# Designing an antibody Fv against the copper chaperone PCu(A)C

The target is the copper chaperone PCu(A)C from Halieaceae: MFSRILTFAGAMMLAPALVAESSGVSIENAWVRALPPVQQTTAAYLTLRNSGDAPAKVVGATVAGAGKVEIHTSREVDGLVRMEQLTTLEVAPQGTYALAPGGTHLMLFELEAMPQPGETRALCIEFASVDNVCVEAEVRKGAPTQADHHHHH

The starting Fv, numbered sequentially along each chain, is: VH: EVQLVESGGGLVQPGRSLTLSCGASGFTFSDYDMHWVRQAPGKGLEWVSGIWYDGRYTGYADSVKGRFIISRDNAKNSLYLHMRSLTAEDTALYYCAKLALFRPLLSGVIDYWGQGTLVTVSS VL: QSVLTQPPSVSAAPGQKVAISCSGSTSDFDDFAVSWYQQFPGTAPKLLLYDNNKRPSGIPDRFSGSKSGTSATLGITGLQTGDEAVYFCSTGFFPFPIILFGGGTKLTVL

The two are predicted to dock like this:
């Protein structure tokens, strides 16, 4: 006397959740400015968001098609606006840092060719203590209209 | 008082070279981007070239790119335009122009102009 | 090549008002502020307005400006015969040393 019991227990193998504890930093609204085609320099803009509990220190950036990228800021001294190269900048814990026209921005030097509207360029931000973050930056003649209609303050 | 004095204009034959100078006084020259703007007789203003306050970046109009070189000497308070391969289309009054440093919505505001130096390209 | 379009001429009588338009070629240029220059015959241009609507010291308030999108306007009220000049709009590409000019508008005061 043999009872046949066919029980298939389906074990769902859960794939391990990939947790990237080293990256609390993201890039938002990245874009590269298209200038007249004869120019060999332009700028890129973005917002950095730090969702982590420690400061994020930016030490550099790269943009595809640019031979050199520098971080520049506009600073007011005695009522005059001056541009200044930064070697680093920090994004506060749980904070944001905007790189926007008229303020801090990426200067793109030694362009292979001026990028055209509708194209994209790989843009990476380099950090001292966490992995680089990369996005595709859209190419535009002016700031993205759906991202912000605020007057810059 | 701000003064911008252009010199070096004159009559030249097509294909020749010419160097324009602009002497600046009455402001800290090394704080300001500088530009050349030209005006053909009876015509409008045409931007020619610009240079950053420290000389690290230059811009050129399509019509002059590869032929003209802008430069500055901050120790001498001087702006230069070296023009090569001149044609009749380069005949114009050439103005030295000082950029204003206004916050941060301002783009390319010229607050002072020289009287200009005339370049005539004719055979 | 200019991306800023101006009418070639406008006219009005003394005491009247006039508007001079300046149009950009695309909405992507609406980030940039417009400046205006006044040029009398045989003289260098002079800054008239900057940052769309701001007057440098010495420019009377009968000169005014506005900008909406890719269109800018220079307004002049209480016209005087001494206002007869060519008026240029301009924009640039901060922080780059690149400037564009409109074709200019000749104002005649009849």
């Amino acid at each position: 006397m043999f009872s046949r019991i066919l029980t298939f227990a389906g074990a769902m193998m859960l794939a391990p959740a990939l947790v990237a504890e080293s990256s609390g930093v993201s890039i938002e609204n990245a874009w590269v400015r298209a200038l007249p085609p004869v120019q060999q320099t332009t700028a890129a803009y973005l917002t950095l968001r730090n969702s982590g509990d420690a400061p994020a220190k930016v030490v550099g950036a790269t943009v595809a098609g640019a031979g050199k990228v520098e971080i520049h800021t506009s600073r007011e001294v005695d009522g005059l606006v001056r541009m200044e190269q930064l070697t680093t900048l920090e994004v506060a814990p749980q904070g944001t840092y905007a790189l926007a026209p008229g303020g801090t921005h990426l200067m793109l030097f030694e362009l292979e060719a001026m990028p055209q509207p509708g194209e994209t360029r790989a843009l990476c931000i380099e950090f001292a203590s966490v992995d680089n973050v990369c996005v595709e930056a859209e190419v535009r003649k002016g700031a993205p209209t759906q991202a912000d209609h605020h007057h810059h303050h | 008082e701000v003064q911008l004095v252009e010199s070096g204009g004159g009559l030249v034959q097509p294909g020749r070279s010419l160097t324009l100078s602009c002497g600046a006084s009455g402001f800290t020259f090394s704080d300001y981007d500088m530009h050349w703007v030209r005006q053909a007789p009876g015509k409008g203003l045409e931007w020619v070239s610009g240079i950053w306050y420290d000389g690290r970046y230059t811009g050129y109009a399509d019509s002059v790119k590869g032929r003209f070189i802008i430069s500055r000497d901050n120790a001498k308070n001087s702006l230069y335009l070296h023009m090569r391969s001149l044609t009749a289309e380069d005949t114009a009054l050439y103005y030295c122009a000082k950029l204003a440093l206004f916050r941060p919505l301002l783009s390319g505001v010229i607050d002072y102009w020289g009287q200009g130096t005339l370049v005539t390209v004719s055979s | 090549q200019s991306v800023l379009t101006q009418p070639p001429s406008v006219s009005a009588a003394p005491g009247q008002k006039v508007a001079i338009s300046c149009s950009g070629s695309t909405s992507d240029f609406d980030d940039f502020a417009v400046s205006w220059y006044q040029q009398f015959p045989g003289t260098a241009p002079k800054l008239l307005l900057y940052d769309n609507n701001k007057r440098p010291s010495g420019i009377p308030d009968r000169f005014s400006g506005s900008k909406s999108g890719t269109s800018a306007t220079l307004g002049i009220t209480g016209l005087q015969t001494g206002d007869e000049a060519v008026y240029f709009c301009s924009t640039g590409f901060f922080p780059f040393p690149i400037i564009l000019f409109g074709g200019g508008t000749k104002l005649t005061v009849l």

All structures and binding effects described here are computed predictions, not laboratory measurements.

## 1. VL F93I/F96D

Problem: VL F93 rests on target L35, and VL F96 on L35, T41, T42, A43 and M107. What is the expected affinity change for VL F93I/F96D?

Solution: A large decrease, so the starting design remains the parent. The variant cannot be placed reliably on the target. Burying aspartate against nonpolar groups is probably costly, though neither mutation is tested alone.

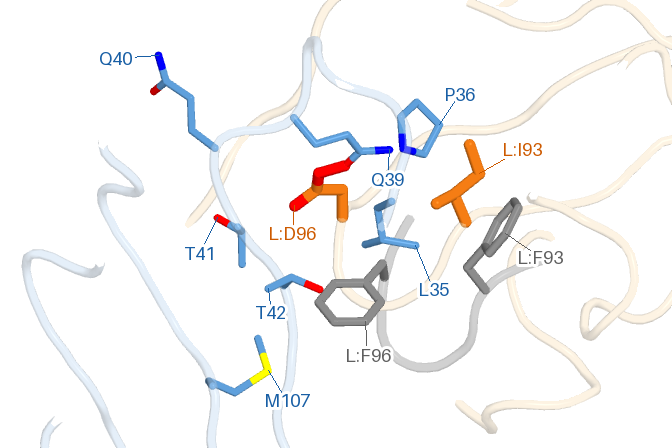
VL F93I/F96D near target L35, T41 and M107, with old side chains gray, new ones orange and target residues blue. These views use one predicted model apiece and draw its polar contacts as dashes; some don't hold up in repeat predictions, and the text doesn't count them.

## 2. VH Y32V/L101R and VL F94H

Problem: VH Y32 grazes target L80, VH L101 lies against it, and VL F94 brushes target S74 and V81. Do VH Y32V/L101R and VL F94H favour or disfavour complex formation?

Solution: Neither; predicted binding is about the same, and the parent stays. VH R101 still meets target L80, plausibly through its aliphatic stem. The other two positions give up only marginal contacts.

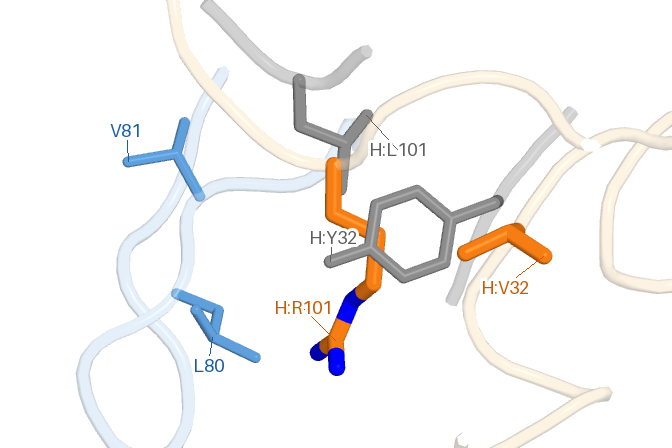
VH Y32V/L101R beside target L80 and V81.

## 3. VH Y53W and VL F94W/F96V

Problem: VH Y53 hydrogen-bonds to the backbone of target M83, VL F94 skims the surface, and VL F96 covers the patch around target L35. Do VH Y53W and VL F94W/F96V improve complementarity?

Solution: Yes, predicted binding improves, and this becomes the parent. VH W53 packs against target M83, and VL W94 reaches M83, G102 and H105. VL V96 keeps target L35, T41 and T42. The broad indole rings may outweigh the contacts that valine gives up.

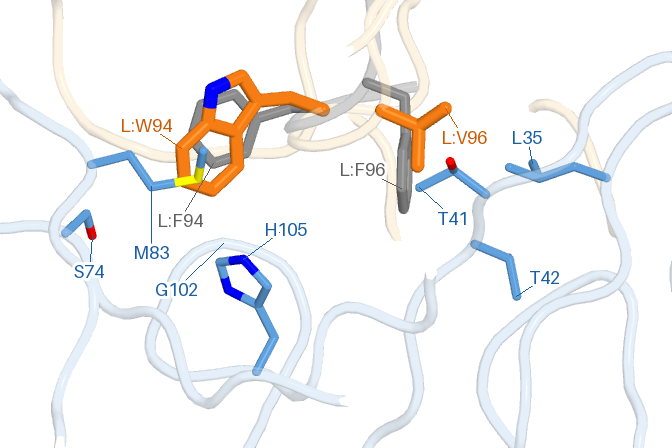
VL F94W/F96V among target L35, T41, M83 and H105.

## 4. VH P104T

Problem: VH P104 has no lasting target contact. After VH P104T, does the Fv bind more or less avidly?

Solution: Less avidly, the prediction suggests, so proline stays. Threonine adds no contact, and VL D31 loses its packing against target A143. Proline may help hold CDR-H3 in shape.

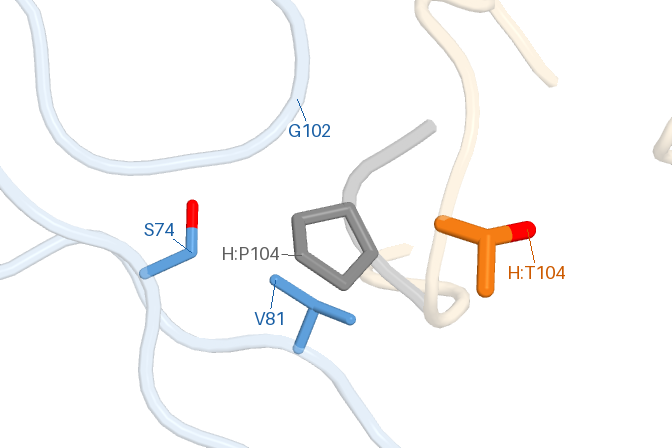
VH P104T near target S74, V81 and G102.

## 5. VH Y57I/L99I

Problem: In the parent, VH Y57 leans on target F109, while VH L99 makes no stable contact. Is VH Y57I/L99I likely to strengthen binding?

Solution: Yes, the predicted gain is large, and both mutations are kept. VH I57 touches target T41 as well as F109, so its branched side chain may fit better between them. VH I99 stays off the target but could contribute indirectly.

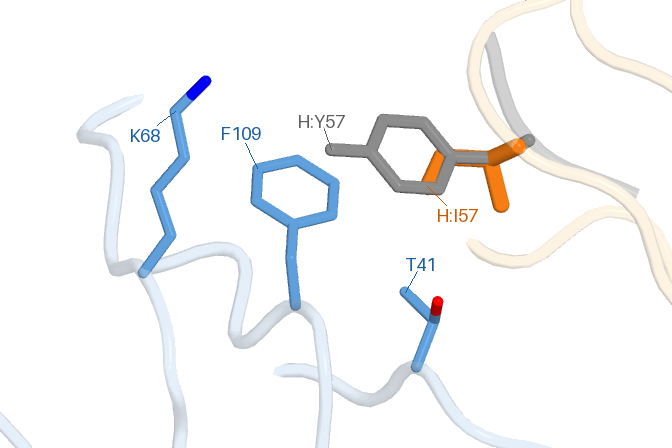
VH Y57I with target T41, K68 and F109.

## 6. VH R56F/L101Y and VL D28R

Problem: VH R56 forms a salt bridge with target E70, close to the like-charged K68. VH L101 touches target L80 and shares a backbone hydrogen bond with V81, while VL D28 grazes target K141. What affinity change is expected from VH R56F/L101Y and VL D28R?

Solution: A steep decrease, with no dependable binding geometry, so the parent stands. Losing the salt bridge, crowding target L80 or placing arginine near target K141 could each contribute.

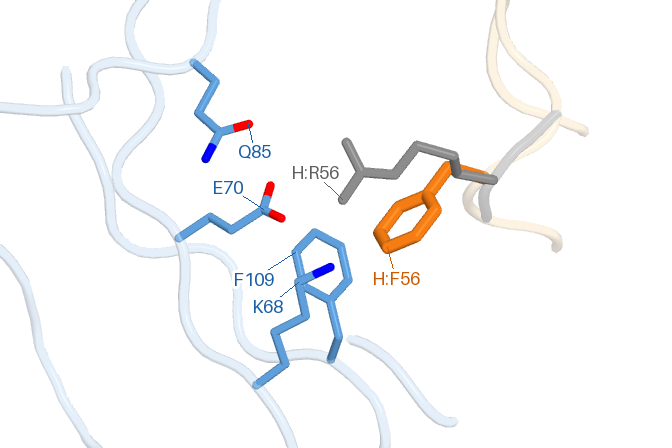
VH R56F, overlaid on the parent's pose, near target K68, E70 and F109.

## 7. VH Y32Q/P104A

Problem: VH Y32 only brushes target L80, and VH P104 has no firm contact. Is complex formation favoured or disfavoured by VH Y32Q/P104A?

Solution: Strongly disfavoured in the prediction, and the variant is dropped. Neither new residue engages the target, and VH L101 loses its backbone bond to target V81. This again fits a structural role for proline, although VH Y32Q may share the blame.

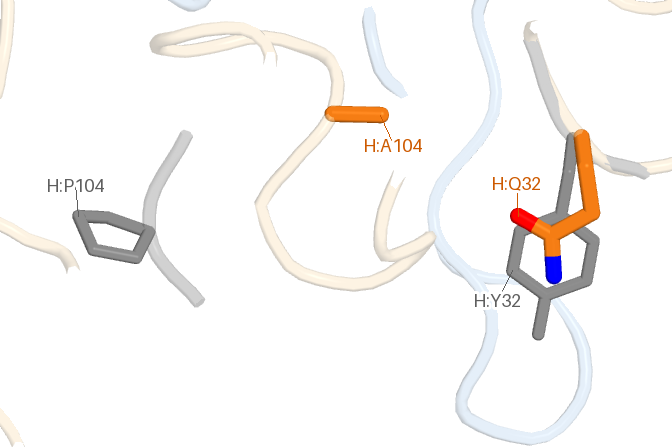
VH Y32Q/P104A, with the parent overlaid on the variant's pose.

## 8. VH D54N

Problem: VH D54 sits in CDR-H2 without a consistent target partner. Does VH D54N improve complementarity?

Solution: Yes, modelled binding improves, giving a new parent. Asparagine also stays off the target, but nearby VH R56 gains packing against target F109. Removing the negative charge may free that arginine to settle differently.

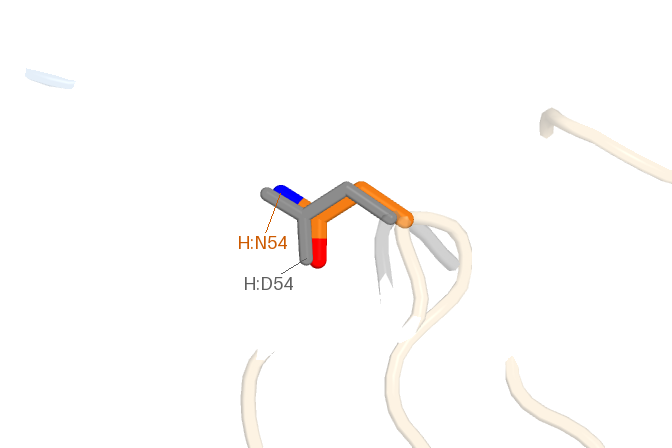
VH D54N, with no target residue close enough to draw.

## 9. VH F102K

Problem: VH F102 lightly touches target V81. After VH F102K, does the Fv bind more or less avidly?

Solution: Far less avidly, by prediction, so the parent is retained. Lysine still grazes target V81. Despite new contacts elsewhere, VH L101, R103 and W52 lose their packing against target L80, V81 and F109, respectively. The phenyl ring may brace CDR-H3.

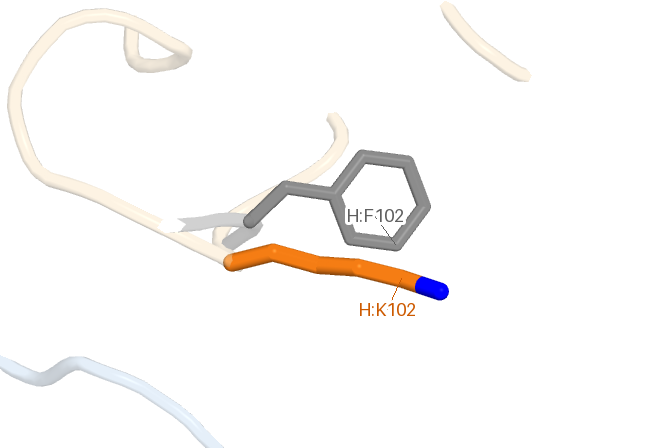
VH F102K, shown without target residues.

## 10. VH F102K and VL F32L

Problem: VH F102 skims target V81, and VL F32 lies against target R33. Is VH F102K with VL F32L likely to strengthen binding?

Solution: No, the pair is predicted to weaken it and is discarded. Lysine and leucine only graze those partners, and VH R103 loses its salt bridge to target E76. The setback is milder than with VH F102K alone, hinting that leucine partly compensates.

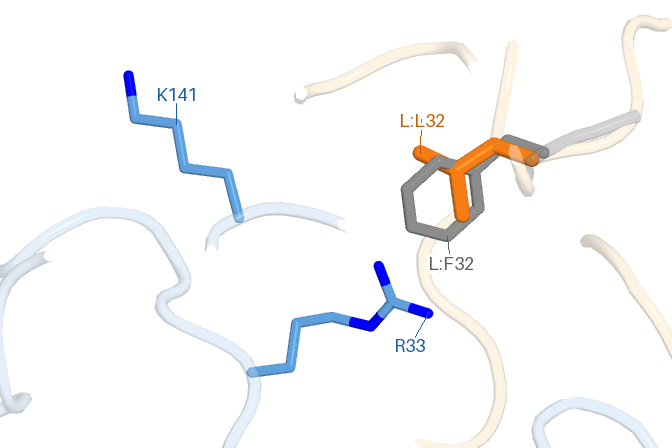
VL F32L beside target R33 and K141.

## 11. VH L101F/L106Y and VL I98L

Problem: VH L101 meets target L80 and V81, VH L106 meets target P101 and G102, and VL I98 meets target L35 and Q39. What is the expected affinity change for VH L101F/L106Y with VL I98L?

Solution: A large decrease, and none is kept. VH F101 retains its packing but loses the backbone bond to target V81. VH Y106 disengages, and VL L98 moves to target P36. These sites seem to need the right shape as well as hydrophobicity.

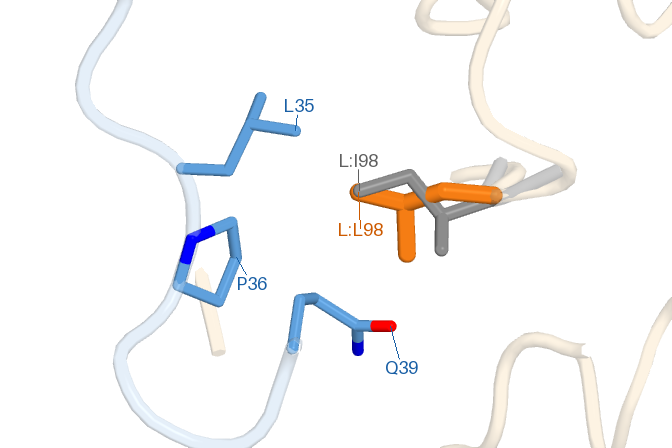
VL I98L with target L35, P36 and Q39.

## 12. VL A33G

Problem: VL A33 has no persistent target contact. Does VL A33G favour or disfavour complex formation?

Solution: It strongly disfavours the modelled complex, so the parent stays. Glycine makes no contact either. VH gains some packing elsewhere, but VH W52 loses target H72 and F109, and VH R56 also loses F109. Removing the methyl group may alter how the loops sit together.

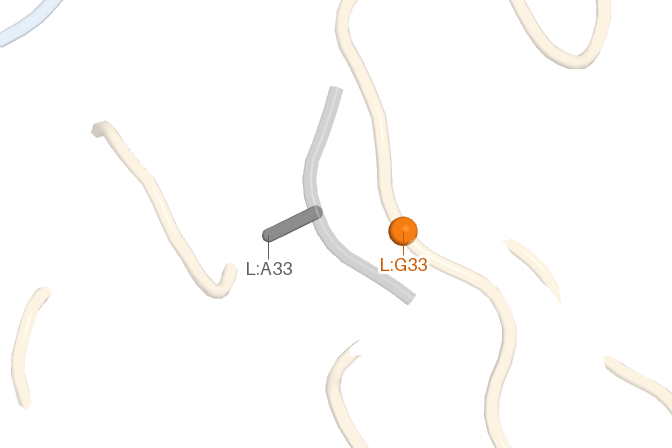
VL A33G, with no target residue in drawing range.

## 13. VH R56S/T58A/L106F

Problem: VH R56 pairs with target E70 and leans on F109, VH T58 brushes target Q39, and VH L106 covers target P101 and G102. Does VH R56S/T58A/L106F improve complementarity?

Solution: No, predicted binding worsens greatly, and the variant is set aside. None of the new residues holds a contact. Serine cannot replace the salt bridge, and an aromatic ring again seems ill suited to VH 106, but these effects are not separated.

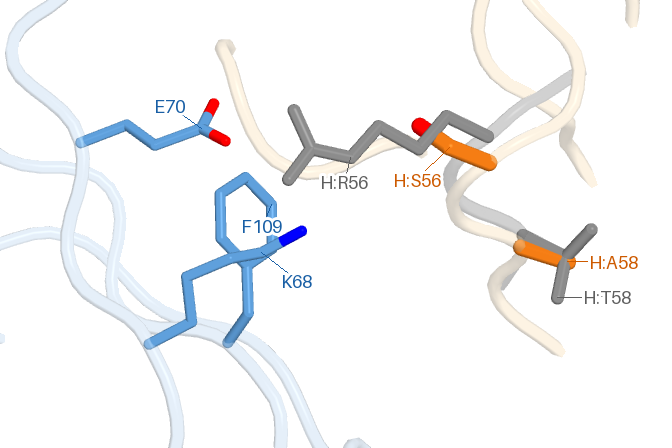
VH R56S/T58A near target K68, E70 and F109.

## 14. VH G108D and VL F32L/A33G

Problem: VL F32 rests on target R33, while VH G108 and VL A33 lack stable contacts. After VH G108D and VL F32L/A33G, does the Fv bind more or less avidly?

Solution: More avidly, the prediction suggests, and all three carry forward. VL L32 only grazes target R33, which VL F93 now packs against. VH D108 and VL G33 stay off the target. The contacts do not explain why VL A33G, harmful alone, is tolerated here.

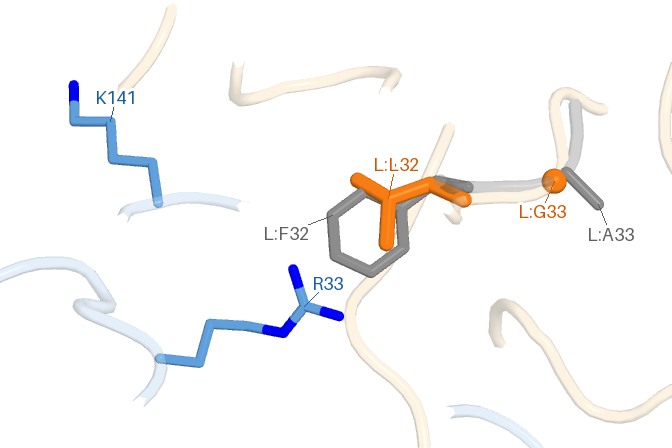
VL F32L/A33G near target R33 and K141.

## 15. VL V96Q

Problem: VL V96 nestles against target L35, T41 and T42. Is VL V96Q likely to strengthen binding?

Solution: No, much weaker binding is predicted, so valine stays. Glutamine touches target L35 and Q39 and hydrogen-bonds to the backbone of P36 and T41. However, the Fv shifts: VH W52 loses target H72 and M83, and VH Y60 loses its bond to target Q39. Satisfying the amide may cost more than it returns.

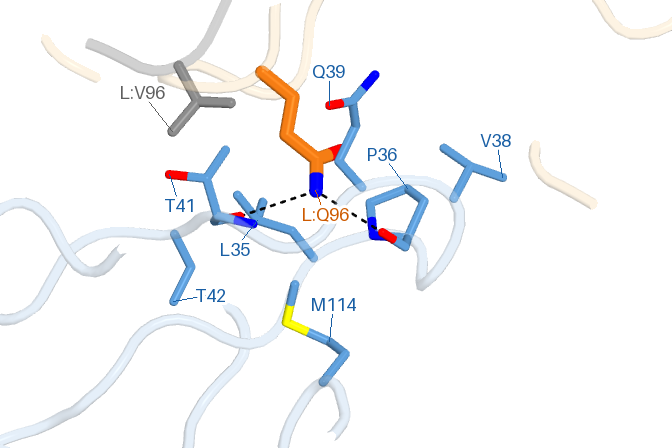
VL V96Q among target L35, P36, Q39 and T41.

## What the target wants

The best design is variant 14, predicted to bind far better than the start: VH: EVQLVESGGGLVQPGRSLTLSCGASGFTFSDYDMHWVRQAPGKGLEWVSGIWWNGRITGYADSVKGRFIISRDNAKNSLYLHMRSLTAEDTALYYCAKIALFRPLLSDVIDYWGQGTLVTVSS VL: QSVLTQPPSVSAAPGQKVAISCSGSTSDFDDLGVSWYQQFPGTAPKLLLYDNNKRPSGIPDRFSGSKSGTSATLGITGLQTGDEAVYFCSTGFWPVPIILFGGGTKLTVL

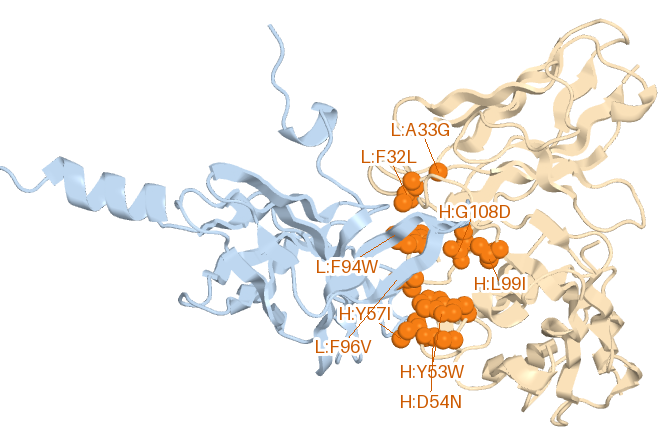
The final complex, with the target pale blue, the binder pale orange and mutated side chains as orange spheres.

The predictions favour a largely nonpolar centre. Tryptophans at VH 52, VH 53 and VL 94 gather with VL P95 around target M83. VL F93, V96 and I98 cover target L35, and the branched VH I57 spans target T41 and F109. Leucines at VH 101 and 106 suit target L80 and P101.

Around this centre, they favour matched charges: VH D31, R56 and R103 pair with target R82, E70 and E76, and VL D31 with target R33. Residues with little direct contact also matter, with VH N54, F102 and P104 preferred over the alternatives tried.

The predictions argue against polar residues at VL 96 and, on the evidence of combined mutations only, against replacing VH R56 or placing aromatic rings at VH 101 and 106. They support VL A33G only alongside VL F32L and VH G108D.